User: The target is a bacterial RidA family protein: MTTRENISIPNVAEPADPRVGSQCIRKGDLLFISGQIAMDDGELVGPNDPLEQCRQCLRHIETYVSRAGGTLDDVVSLDIFLTDIRYRPAAGQARAEFFNEPGPSATVVGGVDLAFEGLLVEISARAVLS

The starting binder is a nanobody: EVQLLESGGGEVQPGGSLRLSCAASGFDVRYAATSWYRQAPGKQREWVSTIIFNGSTKYAESVKGRFTISRDNAKNTLYLQMSSLRAEDTAVYYCAKHRKFSAFGWGFGSDDAYWGQGTLVTVKP

Predicted starting complex, target first:
């Protein structure tokens, strides 16, 4: 019998087929957050603005962690995917705005295709809840 | 506040054309996922067409090749150009702004949208 739980938030859609994946899964003290994109209430946030897109992704992550009973201090790892590596300073600025020292570990990769034209940033996260 | 106001409905002969409009406020159609739906008397509401923020479109099989969804970003207005109309196209047509979007695909539930009041299209027998 699995103990993992799906966590949802109002402004982010779940997959149409839940077997394909989940936005956020908790198992025990571990929280796994799928790559977030800069969509809110059905609308692209930060068109042509990689910093605002990073911020929106981190707002989603914060909401998932809060829904699970944690805080951003519980986020231990991020994977950051950028359509252009030149957006790396924006990802750095957004992380500095959201996380207390020491911030989570991070992998930052540029030059990727994301699911839809207009998306510049995708961020996944892992947290360890206390 | 999100508001959607449809117009352009009316009576038309079979084979005729109409263009429906949906004036939007409270969001920018350029960056949203928006759709047309229709509901014939005594039937469930059915999806007709969707346009998303990058300009990509999808259509129900029953309307492919006959209907075109589009938008005018400067007017913040969504359109449905309907041609080769048939009696079975008679319905109240609604525009909708979707509230959720999934990176896993184009899944949109009709229950998760902001709706307009609808505009009636009647195709004469």
């Amino acid at each position: 019998m699995t103990t993992r739980e799906n966590i949802s938030i109002p402004n982010v859609a779940e997959p149409a087929d839940p077997r394909v994946g989940s936005q956020c899964i908790r198992k025990g003290d571990l929280l796994f957050i799928s790559g977030q994109i800069a969509m809110d209430d059905g609308e692209l946030v930060g068109p042509n603005d990689p910093l605002e897109q990073c911020r929106q992704c981190l707002r989603h992550i914060e909401t998932y962690v809060s829904r699970a009973g944690g805080t951003l201090d519980d986020v231990v790892s991020l994977d950051i995917f950028l359509t252009d590596i030149r957006y790396r300073p924006a990802a750095g600025q957004a992380r500095a705005e959201f996380f207390n020292e020491p911030g989570p570990s991070a992998t930052v990769v540029g030059g990727v295709d994301l699911a839809f034209e207009g998306l510049l940033v995708e961020i996944s996260a892992r947290a360890v809840l206390s | 506040e999100v508001q959607l106001l449809e117009s352009g409905g009316g009576e038309v002969q079979p084979g005729g054309s109409l263009r429906l409009s949906c004036a939007a406020s409270g969001f920018d159609v350029r960056y949203a996922a928006t759709s047309w739906y229709r509901q014939a008397p005594g039937k469930q509401r059915e999806w007709v067409s969707t346009i998303i923020f990058n300009g990509s479109t999808k259509y129900a099989e029953s309307v492919k090749g006959r209907f075109t969804i589009s938008r005018d970003n400067a007017k913040n207005t969504l359109y449905l150009q309907m041609s080769s109309l048939r009696a079975e196209d008679t319905a109240v047509y609604y525009c909708a702004k979707h509230r959720k979007f999934s990176a896993f695909g184009w899944g949109f539930g009709s229950d998760d949208a902001y709706w307009g009041q609808g505009t009636l299209v009647t195709v004469k027998p």

Advisor: Every structure and effect here is computed, not measured, and rests on how a predicted interface is rated.

User: Binder I52 touches target F116, N54 touches target E117, and F104 lies against target P15, S22, Q23 and S34. Do I52Y, N54D and F104G disrupt association?

Advisor: Yes, predicted association is severely disrupted, and the binder has no reliable placement. Tyrosine may crowd target F116, or glycine may leave the binder's CDR3 loop too flexible, but the changes cannot be judged separately.

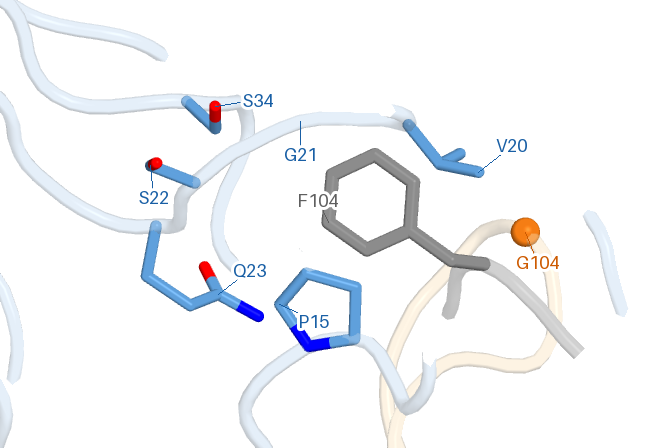
F104G near target P15, S22, Q23 and S34, with the old side chain gray, the new residue orange and target residues blue. Each close-up shows one of several predicted models, with close polar atoms joined by dashes; some don't hold up in repeat predictions, and the text doesn't count them.

User: Back on the starting design, I'm worried N54D with A103L might wreck binding. N54 rests on target E117, and A103 only grazes target I37, A115 and F116. Should I be?

Advisor: No, binding is predicted to improve, and this variant becomes the parent. D54 touches target F116 and E117 and hydrogen bonds to the E117 backbone, while L103 settles against target I37 and F116. Both the added bond and the fuller hydrophobic contact may help.

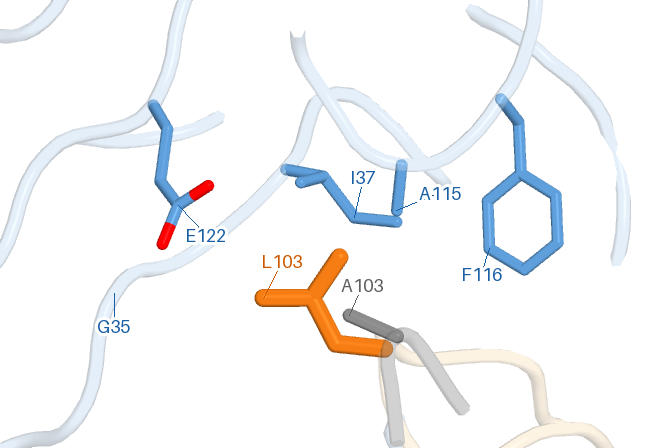
A103L beside target I37, A115 and F116.

User: Binder R99 has a salt bridge to target D41 and a backbone hydrogen bond to target G42, while G105 brushes target A13. Could R99K with G105N cost some grip?

Advisor: No, the modelled grip tightens, and both changes carry forward. K99 keeps the backbone bond but loses the salt bridge, and binder F104 leaves target S22. N105 now lies against target A13 and bonds to the target's E14 backbone, which probably outweighs those losses.

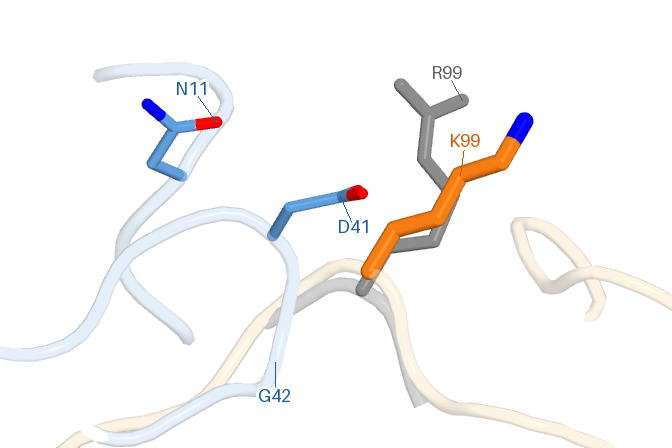
R99K near target N11, D41 and G42.

User: Binder K99 pairs backbones with target G42. F101 does so with target A13 and also presses on target I37, M39 and F116. Do K99S and F101Y disrupt association?

Advisor: Yes, computed association falls sharply, with no dependable arrangement of the complex. Tyrosine's hydroxyl may fit poorly in that hydrophobic patch, though shortening binder residue 99 could also matter.

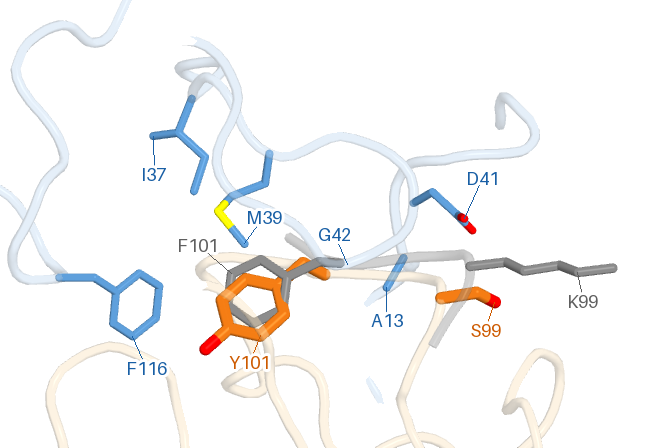
F101Y and K99S with target I37, M39, G42 and F116.

User: Binder F101 and L103 both touch target I37 and F116. Should I worry that F101L with L103W might wreck binding?

Advisor: Yes, binding is predicted to worsen greatly, and the binder's position becomes uncertain. Leucine may underfill the space the phenyl ring occupies, while tryptophan may be too large next door.

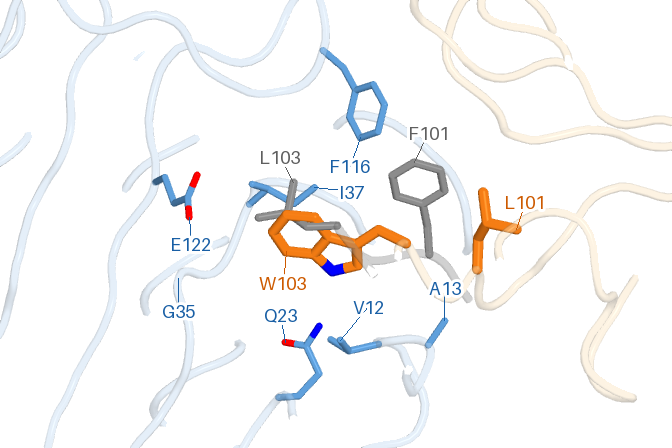
L103W and F101L laid onto the parent's pose, near target A13, I37 and F116.

User: Binder D54 contacts target F116 and E117, including the E117 backbone, and L103 contacts target I37 and F116. Could D54N with L103I weaken the grip?

Advisor: Yes, the predicted grip loosens a great deal. N54 still touches target E117 but loses the hydrogen bond and the F116 contact. I103 trades target I37 for A115, and binder Y114 lets go of target D41. The lost hydrogen bonds are a plausible cause.

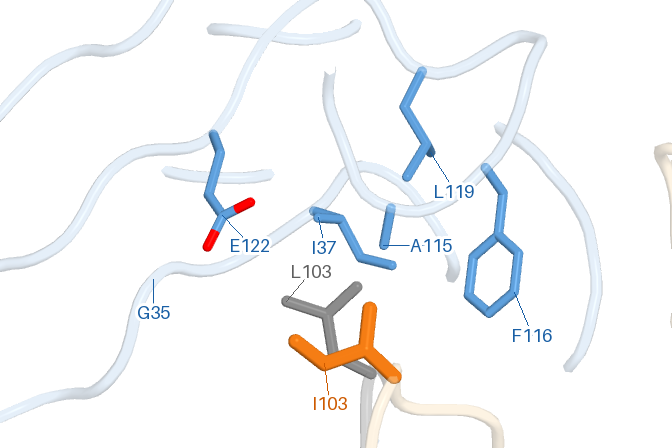
L103I among target I37, A115 and F116.

User: Binder A33 pairs backbones with target G42, L103 touches target I37 and F116, and F104 touches target P15 and Q23. Do A33V, L103V and F104N disrupt association?

Advisor: No, association is predicted to strengthen, making this the new parent. V33 keeps the backbone bond, V103 sits against target A115 and F116, and N104 retains only target P15, which binder N105 now reaches too. Smaller side chains may let CDR3 settle more comfortably, but no single change can take the credit.

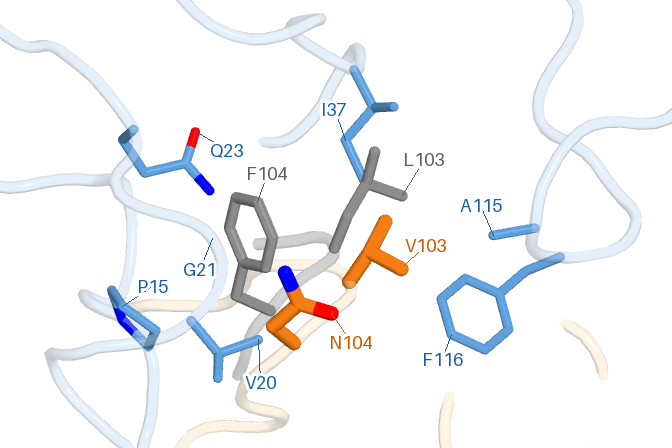
L103V and F104N near target P15, Q23, A115 and F116.

User: I'm worried about F101K with W106F. Binder F101 nestles against target I37, M39 and F116, and W106 also leans on that F116. Should I be?

Advisor: Yes, much weaker binding is expected, and no trustworthy pose emerges. Placing a charged lysine among hydrophobic side chains is probably costly, and the smaller ring at 106 may add to the loss.

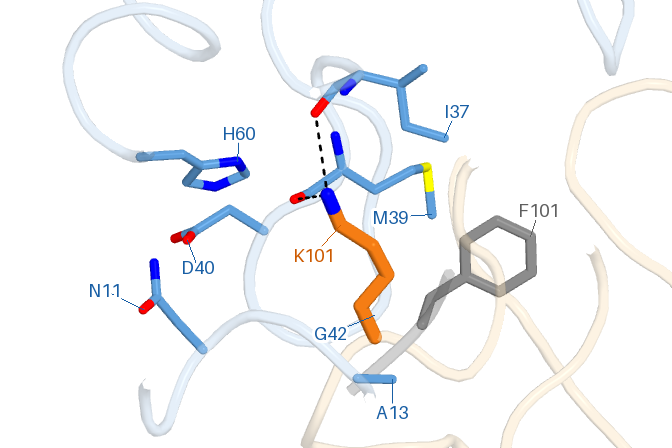
F101K near target A13, I37 and M39.

User: Binder V33 bonds to the backbone of target G42, and I52 rests on target F116. Could V33A with I52G cost some grip?

Advisor: Yes, the modelled grip loosens drastically, leaving the docking unresolved. Earlier parents dock with A33, so suspicion falls on I52G, which removes a hydrophobic side chain from beside target F116.

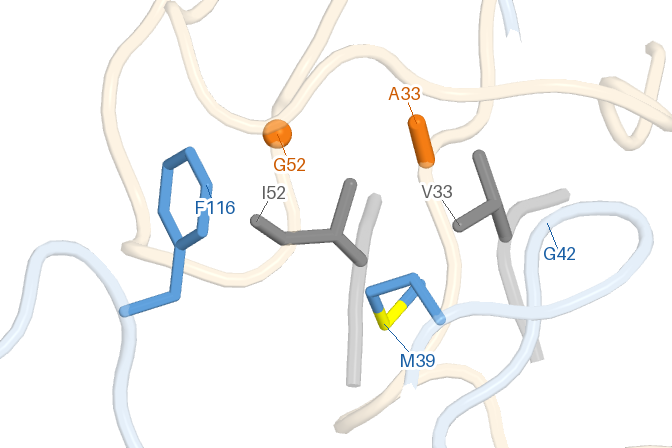
V33A and I52G with target M39, G42 and F116.

User: Binder D54 touches target F116 and E117, while N105 touches target A13 and P15 and bonds to the target's E14 backbone. Do D54N and N105G disrupt association?

Advisor: Yes, predicted association suffers heavily. N54 keeps only the bond to the target's E117 backbone, and G105 makes no steady contact. Binder F101 and S102 lose their bonds to target A13, and binder V103 replaces F101 against target I37. N105 may therefore brace its neighbors along the target loop, although D54N clouds that reading.

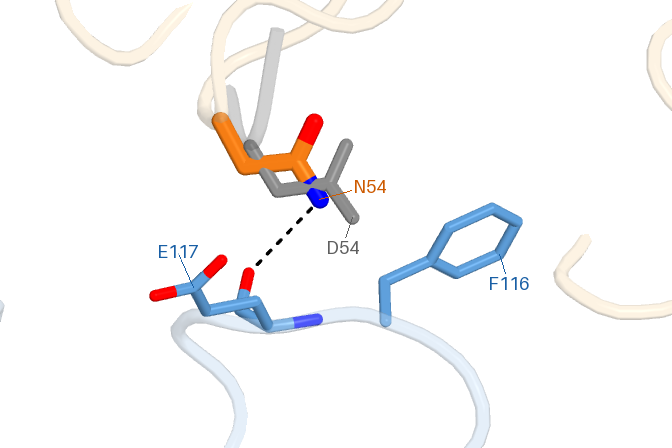
D54N beside target F116 and E117.

User: Binder K100 lies along target P10, N11 and A13, and S102 touches that A13 and bonds to its backbone. Should I fear that K100Y with S102Y wrecks binding?

Advisor: Yes, binding is predicted to be far worse, with no settled placement. Two bulky rings probably cannot fit where the binder runs so close to the target backbone.

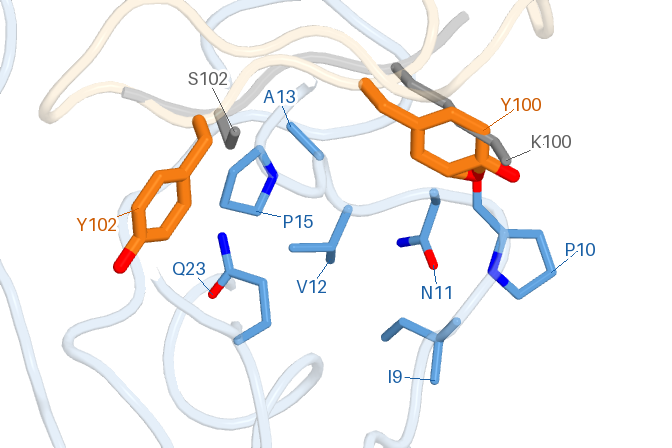
K100Y and S102Y near target P10, N11 and A13.

User: Binder D54 and S102 hydrogen bond to the backbones of target E117 and A13, respectively. Could D54N with S102T loosen the grip?

Advisor: Yes, the computed grip is much looser. Both new residues still touch their partners, but neither keeps its hydrogen bond. Binder F101 also loses its bond to target A13, and binder Y114 no longer rests against target D41. Threonine's extra methyl may push the backbones apart, though D54N could contribute.

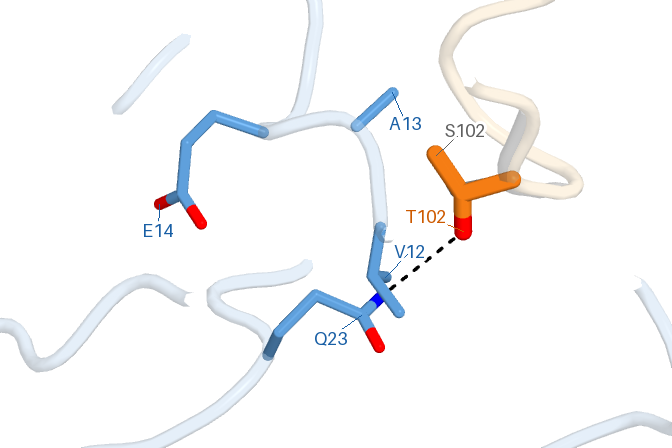
S102T beside target V12, A13 and E14.

User: Binder Y31 pairs backbones with target L44 and covers target L44 and P47, while A32 skims target G42 and E43. Do Y31I and A32N disrupt association?

Advisor: Yes, modelled association is strongly disrupted. I31 keeps the backbone bond and target P47, but its packing shifts from target L44 to E43. N32 bonds to that E43, while binder K97 loses its salt bridge there and binder Y114 loses its bond to target D41. The new contact may displace a better polar network.

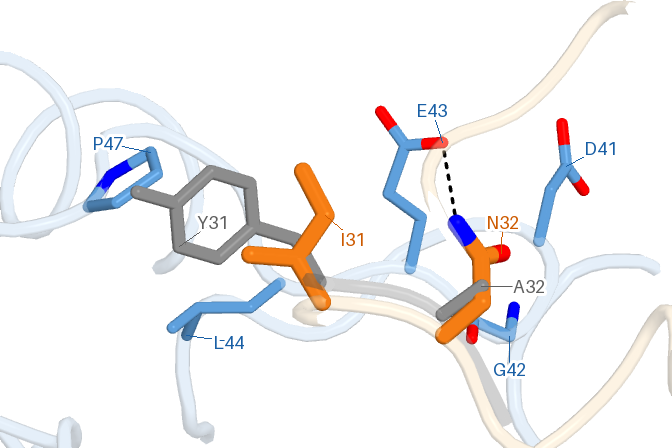
Y31I and A32N near target E43, L44 and P47.

User: Binder Y31 touches target L44 and P47, K100 touches target P10, N11 and A13, and N104 touches target P15. Should I worry about Y31W, K100I and N104S together?

Advisor: Yes, binding is expected to drop steeply. W31 preserves tyrosine's contacts, but I100 shifts from target P10 to V12, and S104 hardly reaches the target. Binder F101 and S102 lose their bonds to target A13, and binder N105 stops touching it, which suggests the trouble lies in CDR3.

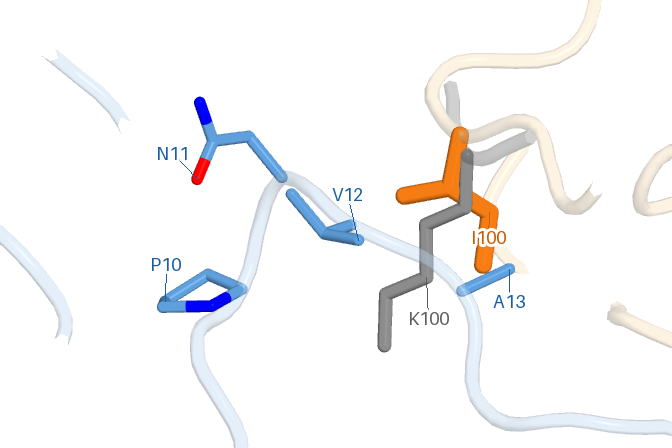
K100I along target P10, N11, V12 and A13.

User: Binder V33 bonds to the backbone of target G42, and S102 to that of target A13. Could V33I with S102D cost some grip?

Advisor: Yes, the predicted grip weakens greatly. I33 keeps its bond and adds contact with target M39, but D102 bonds to the backbone of target A16 instead. Binder F101 and N105 lose their bonds to target A13 and E14. The larger, charged aspartate likely pulls CDR3 out of alignment.

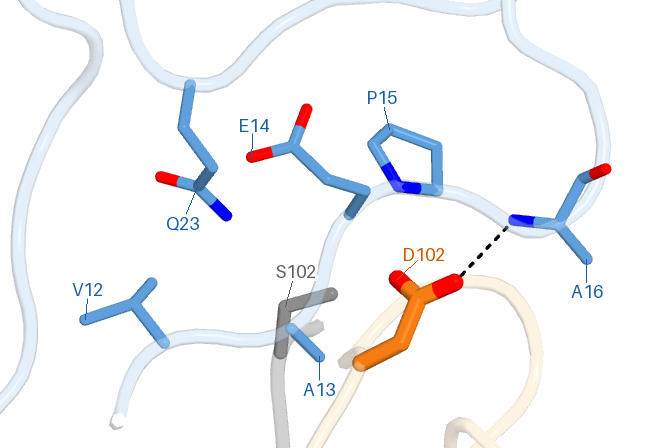
S102D near target A13, E14 and A16.

User: Binder F27 scarcely meets target E43, whereas F53 sits against target M39, L44, F116 and L119. Do F27W and F53G disrupt association?

Advisor: Yes, computed association is badly disrupted, and no convincing pose remains. Removing the F53 ring from that hydrophobic cluster is the likelier cause, though F27W is not examined alone.

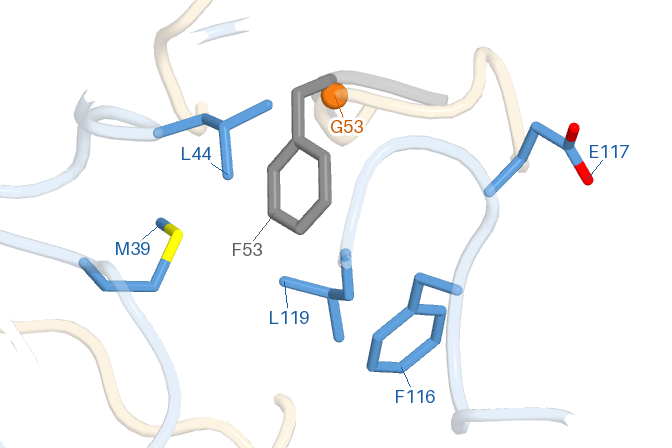
F53G laid onto the parent's pose, near target M39, L44, F116 and L119.

User: Binder H98 grazes target D41 and G42, W106 leans on target F116, and Y114 touches and bonds to target D41. I'm worried H98Q, W106I and Y114H might wreck binding. Should I be?

Advisor: Yes, binding is predicted to worsen, though less severely than in the other losing variants. Q98 remains peripheral, I106 only brushes target F116, and H114 keeps the bond to target D41 without the packing. Shrinking two large aromatic side chains probably sacrifices useful contact.

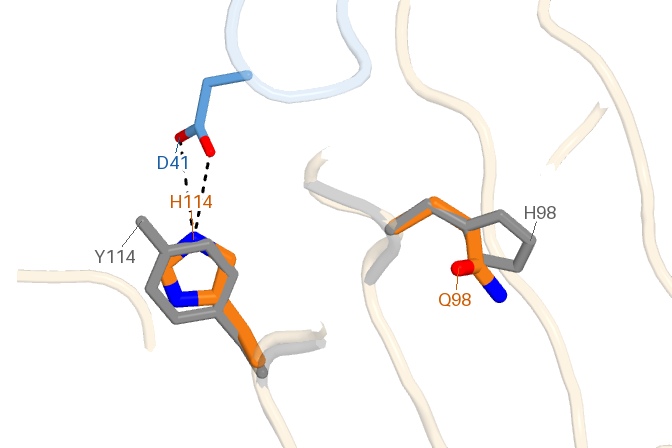
Y114H and H98Q near target D41.

User: Which variant ranks best overall?

Advisor: The parent carrying A33V, N54D, R99K, A103V, F104N and G105N relative to the start. It is predicted to bind far better than the starting design, with a confidently modelled interface: EVQLLESGGGEVQPGGSLRLSCAASGFDVRYAVTSWYRQAPGKQREWVSTIIFDGSTKYAESVKGRFTISRDNAKNTLYLQMSSLRAEDTAVYYCAKHKKFSVNNWGFGSDDAYWGQGTLVTVKP

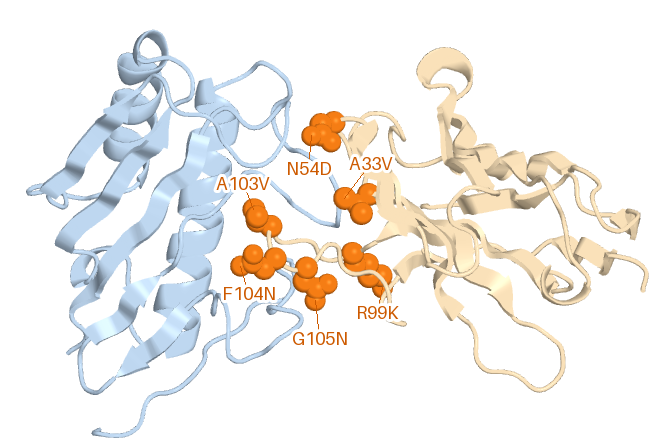
The final complex, with the target pale blue, the binder pale orange and side chains that differ from the start as orange spheres.

User: What does this target want from a binder?

Advisor: The predictions favor hydrophobic cover for the patch around target I37, M39, L44 and F116. The binder supplies aromatic F53, F101 and W106, aliphatic I52, and valine or leucine at 103. At the rim, aspartate is favored at binder position 54: every variant restoring asparagine ranks far worse, though always alongside another change.

They also favor hydrogen bonds to the target backbone at A13 and E14, made by the binder's F101 backbone, a small S102 and a polar N105. Binder position 104 need not be aromatic. On the target loop from D41 to P47, binder residues 31, 33 and 99 pair backbones, Y31 adds packing, and K97 and Y114 engage the acidic residues.

Because the changes come in groups, each preference is an inference. The predictions argue against glycine at binder positions 52 or 53, replacing F101, enlarging S102, tryptophan at 103, and any new contact that comes at the expense of the existing hydrogen bonds.